# Antibody Fv design against a Julieunavirus helix-turn-helix DNA binding domain protein

Target, the Julieunavirus helix-turn-helix DNA binding domain protein: MSPREEVGLPKYPDVEVELLGQDGNGFGIVAKVQRALRQAGVPAAEVTAYVNEATDGDYDNLLAVTGQWITIR

Starting Fv, numbered sequentially along each chain: VH: QVQLVQSGAEVKKPGESLKISCKGSGYTSTELSDGWVRQKPGKGLEWVGIIDLDVGSTRYSPSFQGLVTFSADKSSSTAYLQWSSLQASDTAIYYCARALDTSSVFTYDVWGQGTTVTVSS VL: QSVLTQPPSASGTPGQRVTISCSGGSSNIGSSDVNWYQQLPATAPKLLIYNNNKRASGVSDRFSGSKSGTSASLAISGLQSVDEADYFCAAEEKRSMLLLFGGGTKLTVL

The predicted pose of the binder on its target:
Amino acid sequence: MSPREEVGLPKYPDVEVELLGQDGNGFGIVAKVQRALRQAGVPAAEVTAYVNEATDGDYDNLLAVTGQWITIR
Amino acid sequence: QVQLVQSGAEVKKPGESLKISCKGSGYTSTELSDGWVRQKPGKGLEWVGIIDLDVGSTRYSPSFQGLVTFSADKSSSTAYLQWSSLQASDTAIYYCARALDTSSVFTYDVWGQGTTVTVSS
Amino acid sequence: QSVLTQPPSASGTPGQRVTISCSGGSSNIGSSDVNWYQQLPATAPKLLIYNNNKRASGVSDRFSGSKSGTSASLAISGLQSVDEADYFCAAEEKRSMLLLFGGGTKLTVL
């Protein structure tokens, strides 16, 4: 378990994605996060790592991974 | 208003490749997704998958994974559906569809007219 | 493939109210909104109802939708011959992040 996971801080805490109060689907959420990471200058390899982690499971996994990478608002 | 215009009907033989298109117009945003839906003769609607035209991400129905490839040209609002080797069982009408609300990409507000693909054995 | 179950057919006479059911599970209809599409003969599908119960632009108020638990229903009041079409429900499967369509219901106006 990495130190980042233990403290619960997202990998890119200054990258914020609005998901609260919206009826979002998993595909749409991943696309929003990809856009936000790209906009913030995150390297393409890191964006690919996010996509692979987020889509390697069900919707609950997608939300958990998303919160590990960026700030959900 | 917003429209989707698909490429024309195709008559192909098994083993041939094919790429069909879906061009959107009238959109005010470039953050669009394009869904693909298959309808075999006399049958219902089958979701093929979806592509985001901006970031290029894709999601395929398991029945189509590895059998088709999505691509897009963001600047022309065009999505593509491609086969490397058609089979007779690919004979169907293929629709593209898109949501107007980018926060609700599976709500298909706009549909293309369909592209009929006939693969004769 | 689809796991949303619709009756294959439904019928009614002009002026009647008809309902079309769509049954799923907790990980699709129970967890996501339901949309309904109308497909008139030899045409592309058209969005009819979204977010369970909201009518798409230009759709008659004779069409209404509802959802309870893992089931959804499309109701058509004041049935007309022009309502003769195929009707499909759709919902996201949250376990796999896929879109599901129901098998479709052919509505006949007698």

All structures and outcomes here were predicted computationally, and none was measured in an experiment.

## Mutant 1

Heavy Ser103 to Asp and Ser104 to Asn changed CDR-H3, where Ser103 had grazed target Gln22, Asp23, Gly24 and Lys32, and Ser104 target Asn25. The mutant outperformed the starting design in silico and became the running best.

Asp103 met target Leu20 and formed a salt bridge with Lys32, while Asn104 stayed peripheral. Heavy Val105 gained contact with target Asn25 and Gly28, its backbone hydrogen bonding to Asn25, so the pair may have seated the loop better.

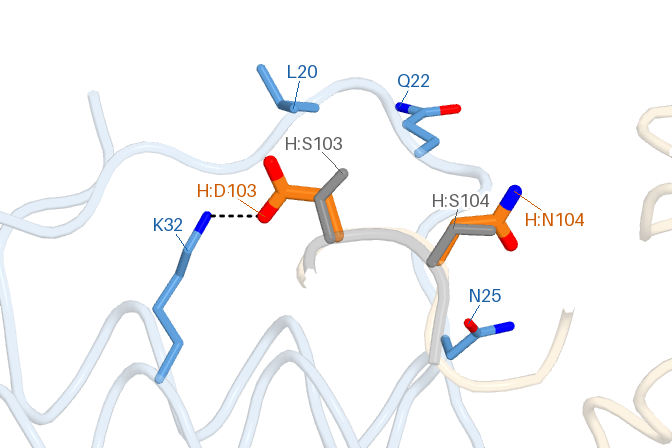
Heavy Ser103 to Asp and Ser104 to Asn, with old side chains gray, new ones orange, and target Leu20, Gln22, Asn25 and Lys32 blue. These views use one predicted model apiece and draw its polar contacts as dashes; the text follows the consensus of the predictions, so the two can differ.

## Mutant 2

Heavy Ile50 to Trp enlarged a residue touching target Phe27, and heavy Asp103 to Ala replaced the partner of target Leu20 and Lys32. The calculation favored the pair, and both were carried forward.

Trp50 reached target Phe27 and Gly28, Ala103 met target Gln22, and light Lys94 gained a salt bridge with target Asp23. Broader aromatic packing may have helped, and the bridge to Lys32 appeared dispensable.

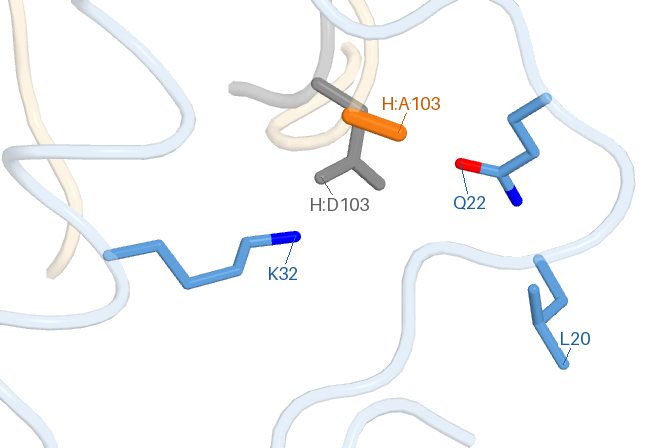
Heavy Asp103 to Ala, with target Leu20, Gln22 and Lys32.

## Mutant 3

Heavy Arg59 to His came with light Ser31 to Tyr. The arginine had rested against target Phe27, and the serine had skimmed target Asp23. The predicted effect was strongly negative.

In a shifted pose, His59 hydrogen bonded to target Thr55 and Tyr31 to the target Gly26 backbone. These bonds apparently did not offset lost CDR-H2 packing against target Gly28, Ala31 and Arg35.

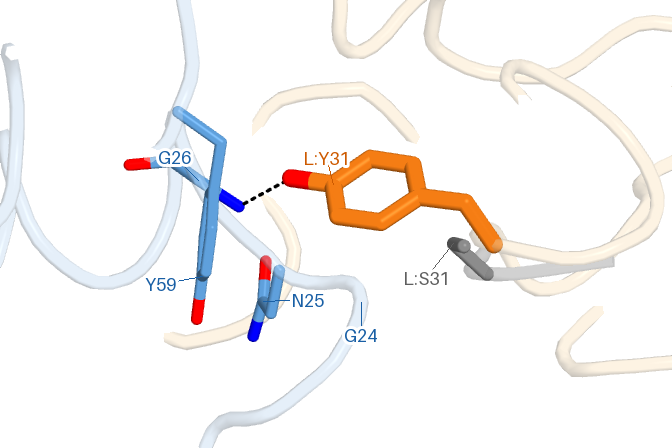
Light Ser31 to Tyr near target Gly24, Asn25, Gly26 and Tyr59, with the old binder laid onto the new pose.

## Mutant 4

Heavy Asp54 to Tyr removed an acid paired with target Arg35 and Arg38, while heavy Arg59 to Tyr changed a neighbor of target Phe27. The mutant was predicted to bind far worse than the running best.

Heavy Tyr54 lay against target Arg38, and heavy Tyr59 against target Phe27 and Thr55. The pose moved and heavy Asp52 also lost its bridge to Arg35, suggesting that ring packing could not replace charge pairing.

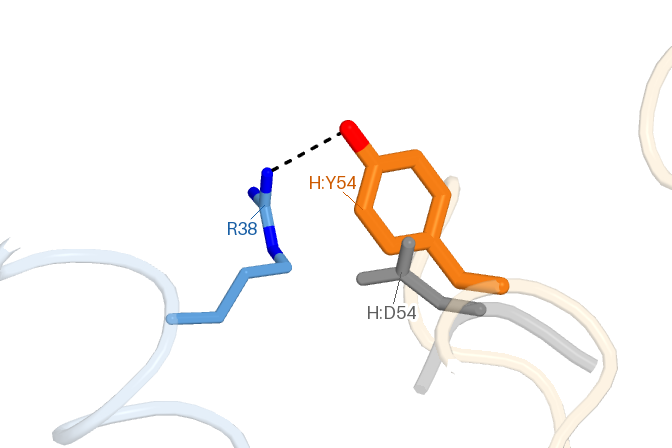
Heavy Asp54 to Tyr near target Arg38, with the old binder laid onto the new pose.

## Mutant 5

Light Glu92 to Pro replaced a residue hydrogen bonded to target Asn25 and the Gly26 backbone. It was heavily disfavored by the calculation.

No reliable placement emerged. Proline's side chain cannot hydrogen bond, and its ring may also have distorted CDR-L3.

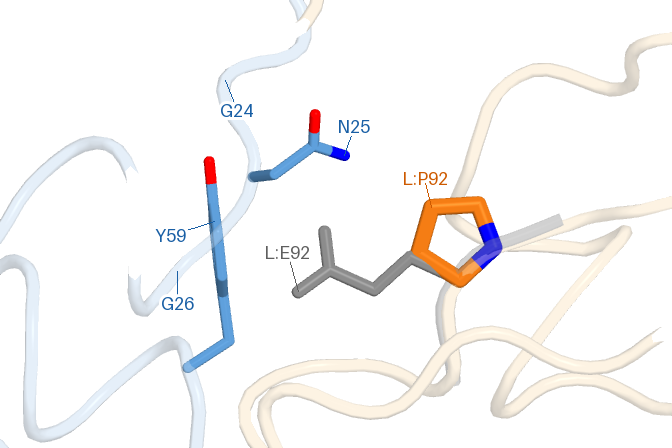
Light Glu92 to Pro, laid onto the earlier pose, with target Gly24, Asn25, Gly26 and Tyr59.

## Mutant 6

Heavy Ser57 to Leu enlarged a residue that had scarcely reached target Ala31 and Gln34. Predicted to bind more tightly, this mutant became the running best.

Leu57 settled against target Phe27, Val30 and Ala31, probably burying a hydrophobic helix face that the small, polar serine had left open.

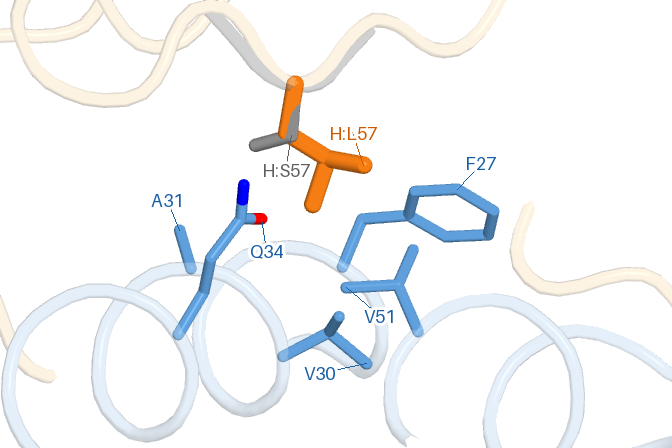
Heavy Ser57 to Leu, with target Phe27, Val30, Ala31, Gln34 and Val51.

## Mutant 7

Heavy Leu57 to Gln accompanied heavy Val105 to Ile. The leucine had covered target Phe27, Val30 and Ala31, and the valine target Asn25 and Gly28. The pair underperformed the running best in silico.

Gln57 traded target Ala31 for a hydrogen bond to Gln34, and Ile105 added target Phe27. An amide on a hydrophobic patch was a plausible cost, though neither substitution was isolated.

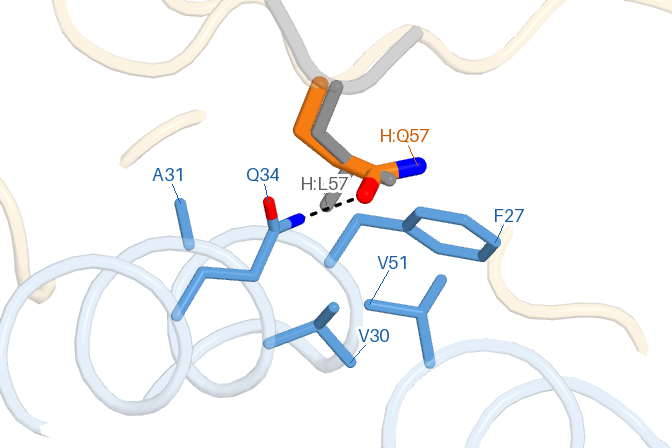
Heavy Leu57 to Gln, with target Phe27, Val30, Ala31, Gln34 and Val51.

## Mutant 8

Heavy Glu31 to Gln neutralized a salt bridge partner of target Arg35. Light Lys94 to Ile replaced a residue that had paired with target Asp23 and lain against Tyr59. Predicted binding was far weaker.

The complex could not be modelled with confidence, perhaps because both chains lost charge pairing at once.

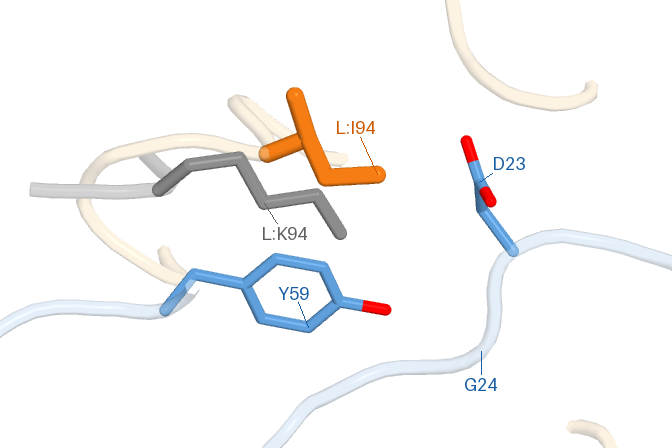
Light Lys94 to Ile, with target Asp23, Gly24 and Tyr59.

## Mutant 9

Heavy Val55 to Gly removed a side chain touching target Ala31, Gln34 and Arg35, and light Ser31 to Tyr enlarged one brushing target Asp23. The calculation strongly disfavored the combination.

Both new residues made only glancing contact, and light Lys94 lost target Asp23 and Tyr59. Glycine probably left a gap against the helix, but Tyr31, shared with mutant 3, may also have contributed.

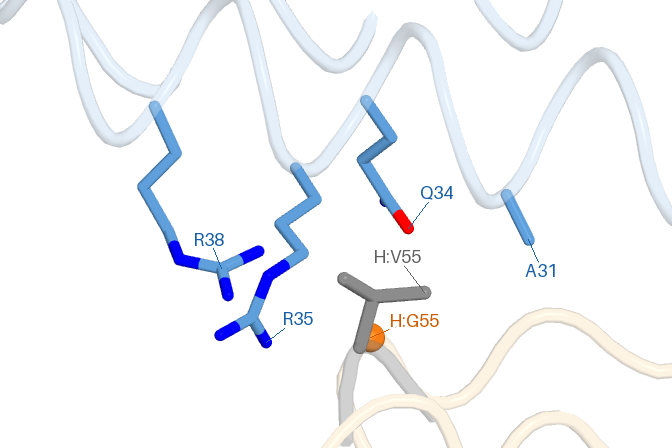
Heavy Val55 to Gly, with target Ala31, Gln34, Arg35 and Arg38.

## Mutant 10

Heavy Val105 to Tyr was paired with light Lys94 to Trp. The valine had contacted target Asn25 and Gly28, and the lysine target Asp23 and Tyr59. The predicted effect was large and negative.

The binding geometry was left uncertain, so crowding by the larger rings was only a guess.

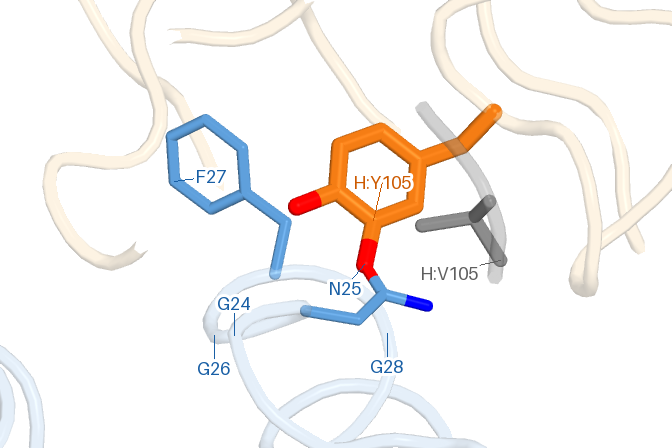
Heavy Val105 to Tyr, with target Gly24, Asn25, Gly26, Phe27 and Gly28.

## Mutant 11

Heavy Thr58 to Ile altered a marginal contact with target Phe27. Predicted binding was about the same, and the substitution was not kept.

Ile58 remained equally marginal. Light Lys94 lost its salt bridge with target Asp23, suggesting that this bridge alone mattered little.

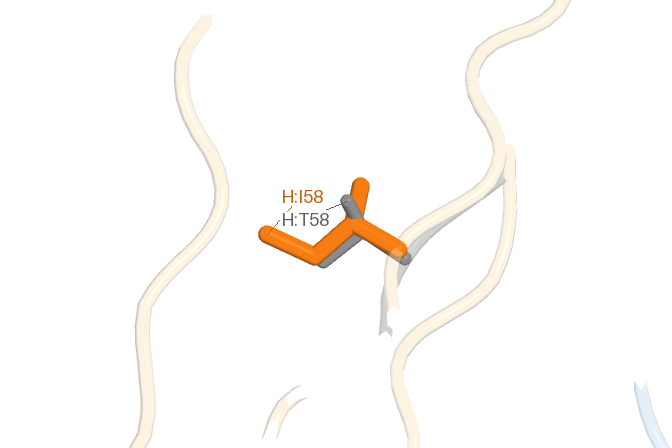
Heavy Thr58 to Ile, with no target residue close enough to draw.

## Mutant 12

Heavy Trp50 to Leu shrank a partner of target Phe27, while heavy Thr102 to Gln lengthened a residue grazing target Lys32. The mutant underperformed in silico by a wide margin.

Leu50 held no lasting contact. Gln102 hydrogen bonded to target Arg35, but heavy Glu31 lost its salt bridge there. Either the lost ring or the rearrangement around Arg35 could have been responsible.

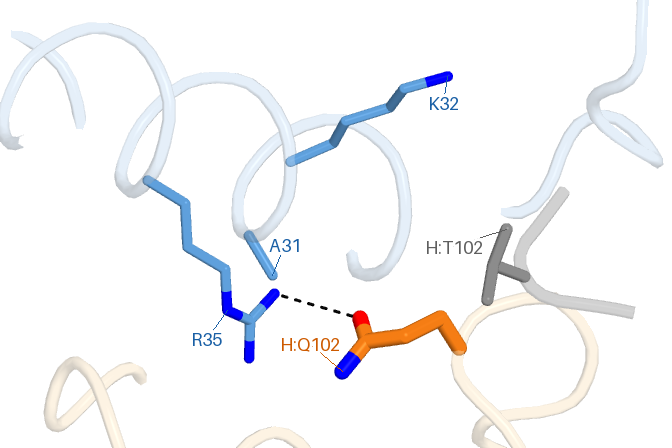
Heavy Thr102 to Gln, with target Ala31, Lys32 and Arg35.

## Mutant 13

Heavy Trp50 to Leu, beside target Phe27, was next combined with heavy Val105 to Ile, beside target Asn25 and Gly28. This pair was predicted to bind much more weakly.

Leu50 again fell short of steady contact, and Ile105 lost both Gly28 and the backbone hydrogen bond to Asn25. Together with mutant 12, this suggested a need for the large ring, although Leu50 was never tested alone.

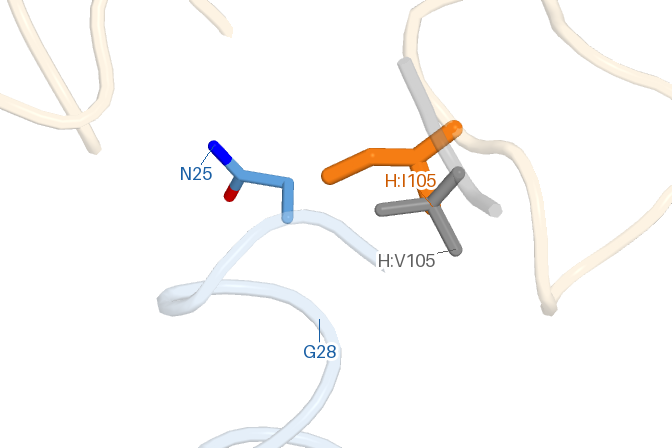
Heavy Val105 to Ile, with target Asn25 and Gly28.

## Mutant 14

Heavy Phe106 to Tyr added a hydroxyl to a residue that had rested on target Asn25 and hydrogen bonded to it through its own backbone. The predicted effect was roughly neutral, and Phe106 stayed.

Tyr106 kept the packing without the hydrogen bond, so the ring was probably the more important feature.

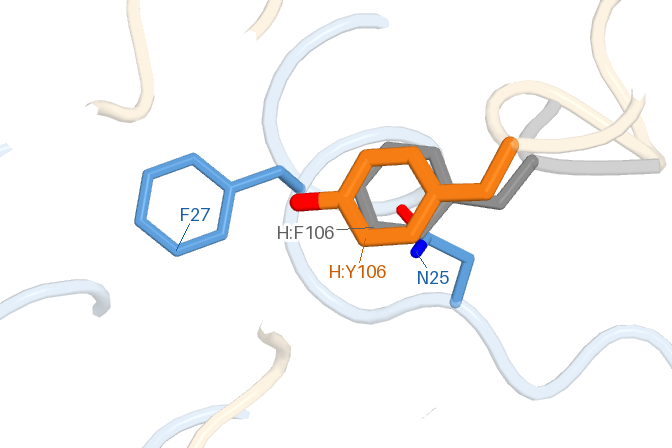
Heavy Phe106 to Tyr, with target Asn25 and Phe27.

## Mutant 15

Heavy Thr102 to Ile and Phe106 to Ala changed a faint contact with target Lys32 and the ring against target Asn25. The calculation disfavored them sharply.

No dependable pose was found. Loss of the ring was a plausible cause, but could not be separated from the effect of Ile102.

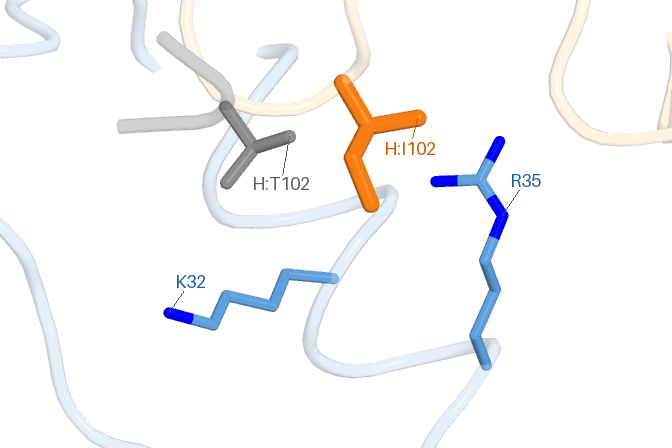
Heavy Thr102 to Ile, with target Lys32 and Arg35.

## Mutant 16

Heavy Arg59 to Ile and Phe106 to Asn replaced partners of target Phe27 and Asn25, respectively. The mutant was predicted to bind far worse.

Ile59 still touched Phe27, but Asn106 made no consistent contact. Heavy Leu57 lost Phe27, and heavy Asp54 its bridge to target Arg38. The result fit a need for a ring at heavy 106 without clearing Ile59.

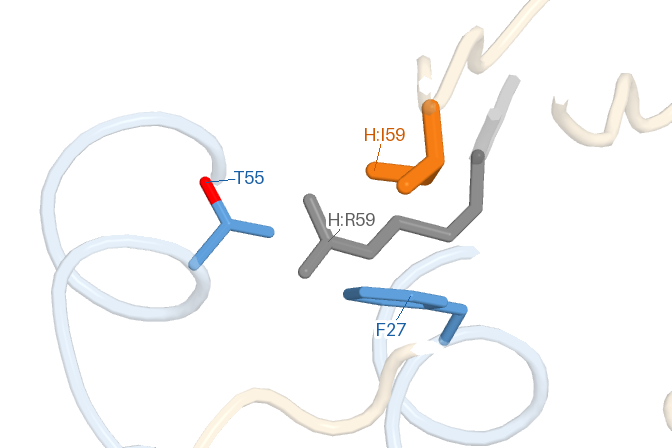
Heavy Arg59 to Ile, with target Phe27 and Thr55.

## Mutant 17

Heavy Val55 to Tyr and Leu57 to Phe enlarged residues that together had covered target Phe27, Val30, Ala31, Gln34 and Arg35. In silico, the mutant greatly underperformed the running best.

Tyr55 hydrogen bonded to target Arg38, and Phe57 met target Phe27 and Val51. Neither retained Ala31, suggesting that the rings were too bulky to sit close against the helix.

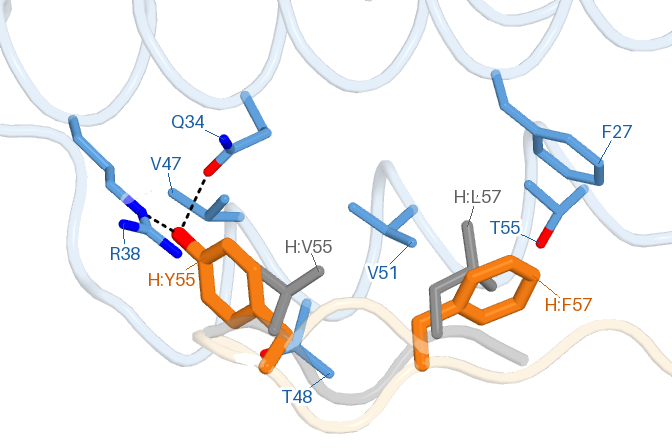
Heavy Val55 to Tyr and Leu57 to Phe near target Phe27, Gln34, Arg38 and Val51, with the old binder laid onto the new pose.

## Mutant 18

Heavy Asp52 to Trp replaced an acid that had touched target Ala31 and paired with Arg35. Its predicted effect was strongly negative.

Trp52 contacted target Val30, Ala31 and Gln34, but the pose shifted and heavy Asp54 also lost its bridge to Arg35. Added bulk and lost charge likely disrupted the acidic cluster.

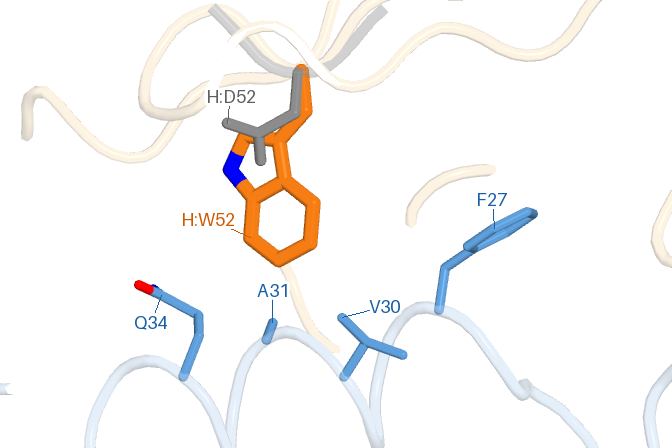
Heavy Asp52 to Trp near target Phe27, Val30, Ala31 and Gln34, with the old binder laid onto the new pose.

## The best design and what the predictions favored

Mutant 6 was best overall, with a confidently modelled interface and far better predicted binding than the start. It carried heavy Ile50 to Trp, Ser57 to Leu, Ser103 to Ala and Ser104 to Asn, with the light chain unchanged.

Final sequence: VH: QVQLVQSGAEVKKPGESLKISCKGSGYTSTELSDGWVRQKPGKGLEWVGWIDLDVGLTRYSPSFQGLVTFSADKSSSTAYLQWSSLQASDTAIYYCARALDTANVFTYDVWGQGTTVTVSS VL: QSVLTQPPSASGTPGQRVTISCSGGSSNIGSSDVNWYQQLPATAPKLLIYNNNKRASGVSDRFSGSKSGTSASLAISGLQSVDEADYFCAAEEKRSMLLLFGGGTKLTVL

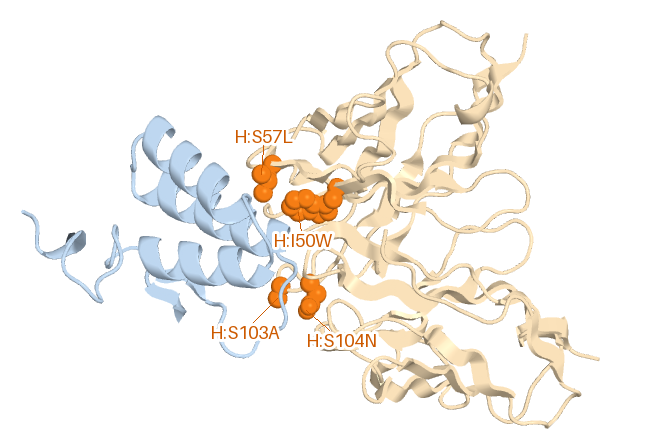
The final complex, with the target pale blue, the binder pale orange and side chains that differ from the start as orange spheres.

The predictions favored hydrophobic cover for the target helix around Phe27, Val30 and Ala31: a large aromatic at heavy 50 and moderate aliphatic side chains at heavy 55 and 57. Of the retained substitutions, only Leu57 was tested alone. Target Arg35 was best matched by acids at heavy 31, 52 and 54, the last also reaching Arg38.

Around target Asn25, the calculations favored valine at heavy 105, Phe or Tyr at heavy 106, and hydrogen bonding from light Glu92. They also supported keeping heavy Arg59 against target Phe27 and light Lys94 against target Tyr59, although both were only changed alongside other residues. Light Met97 lay across the same hydrophobic surface but was never varied.

The changes to avoid, by these predictions, were removing the acids, stripping the rings from heavy 50 or 106, putting proline at light 92, and crowding heavy 52, 54, 55 or 57 with aromatics. New hydrogen bonds did not appear to compensate for lost packing along the helix.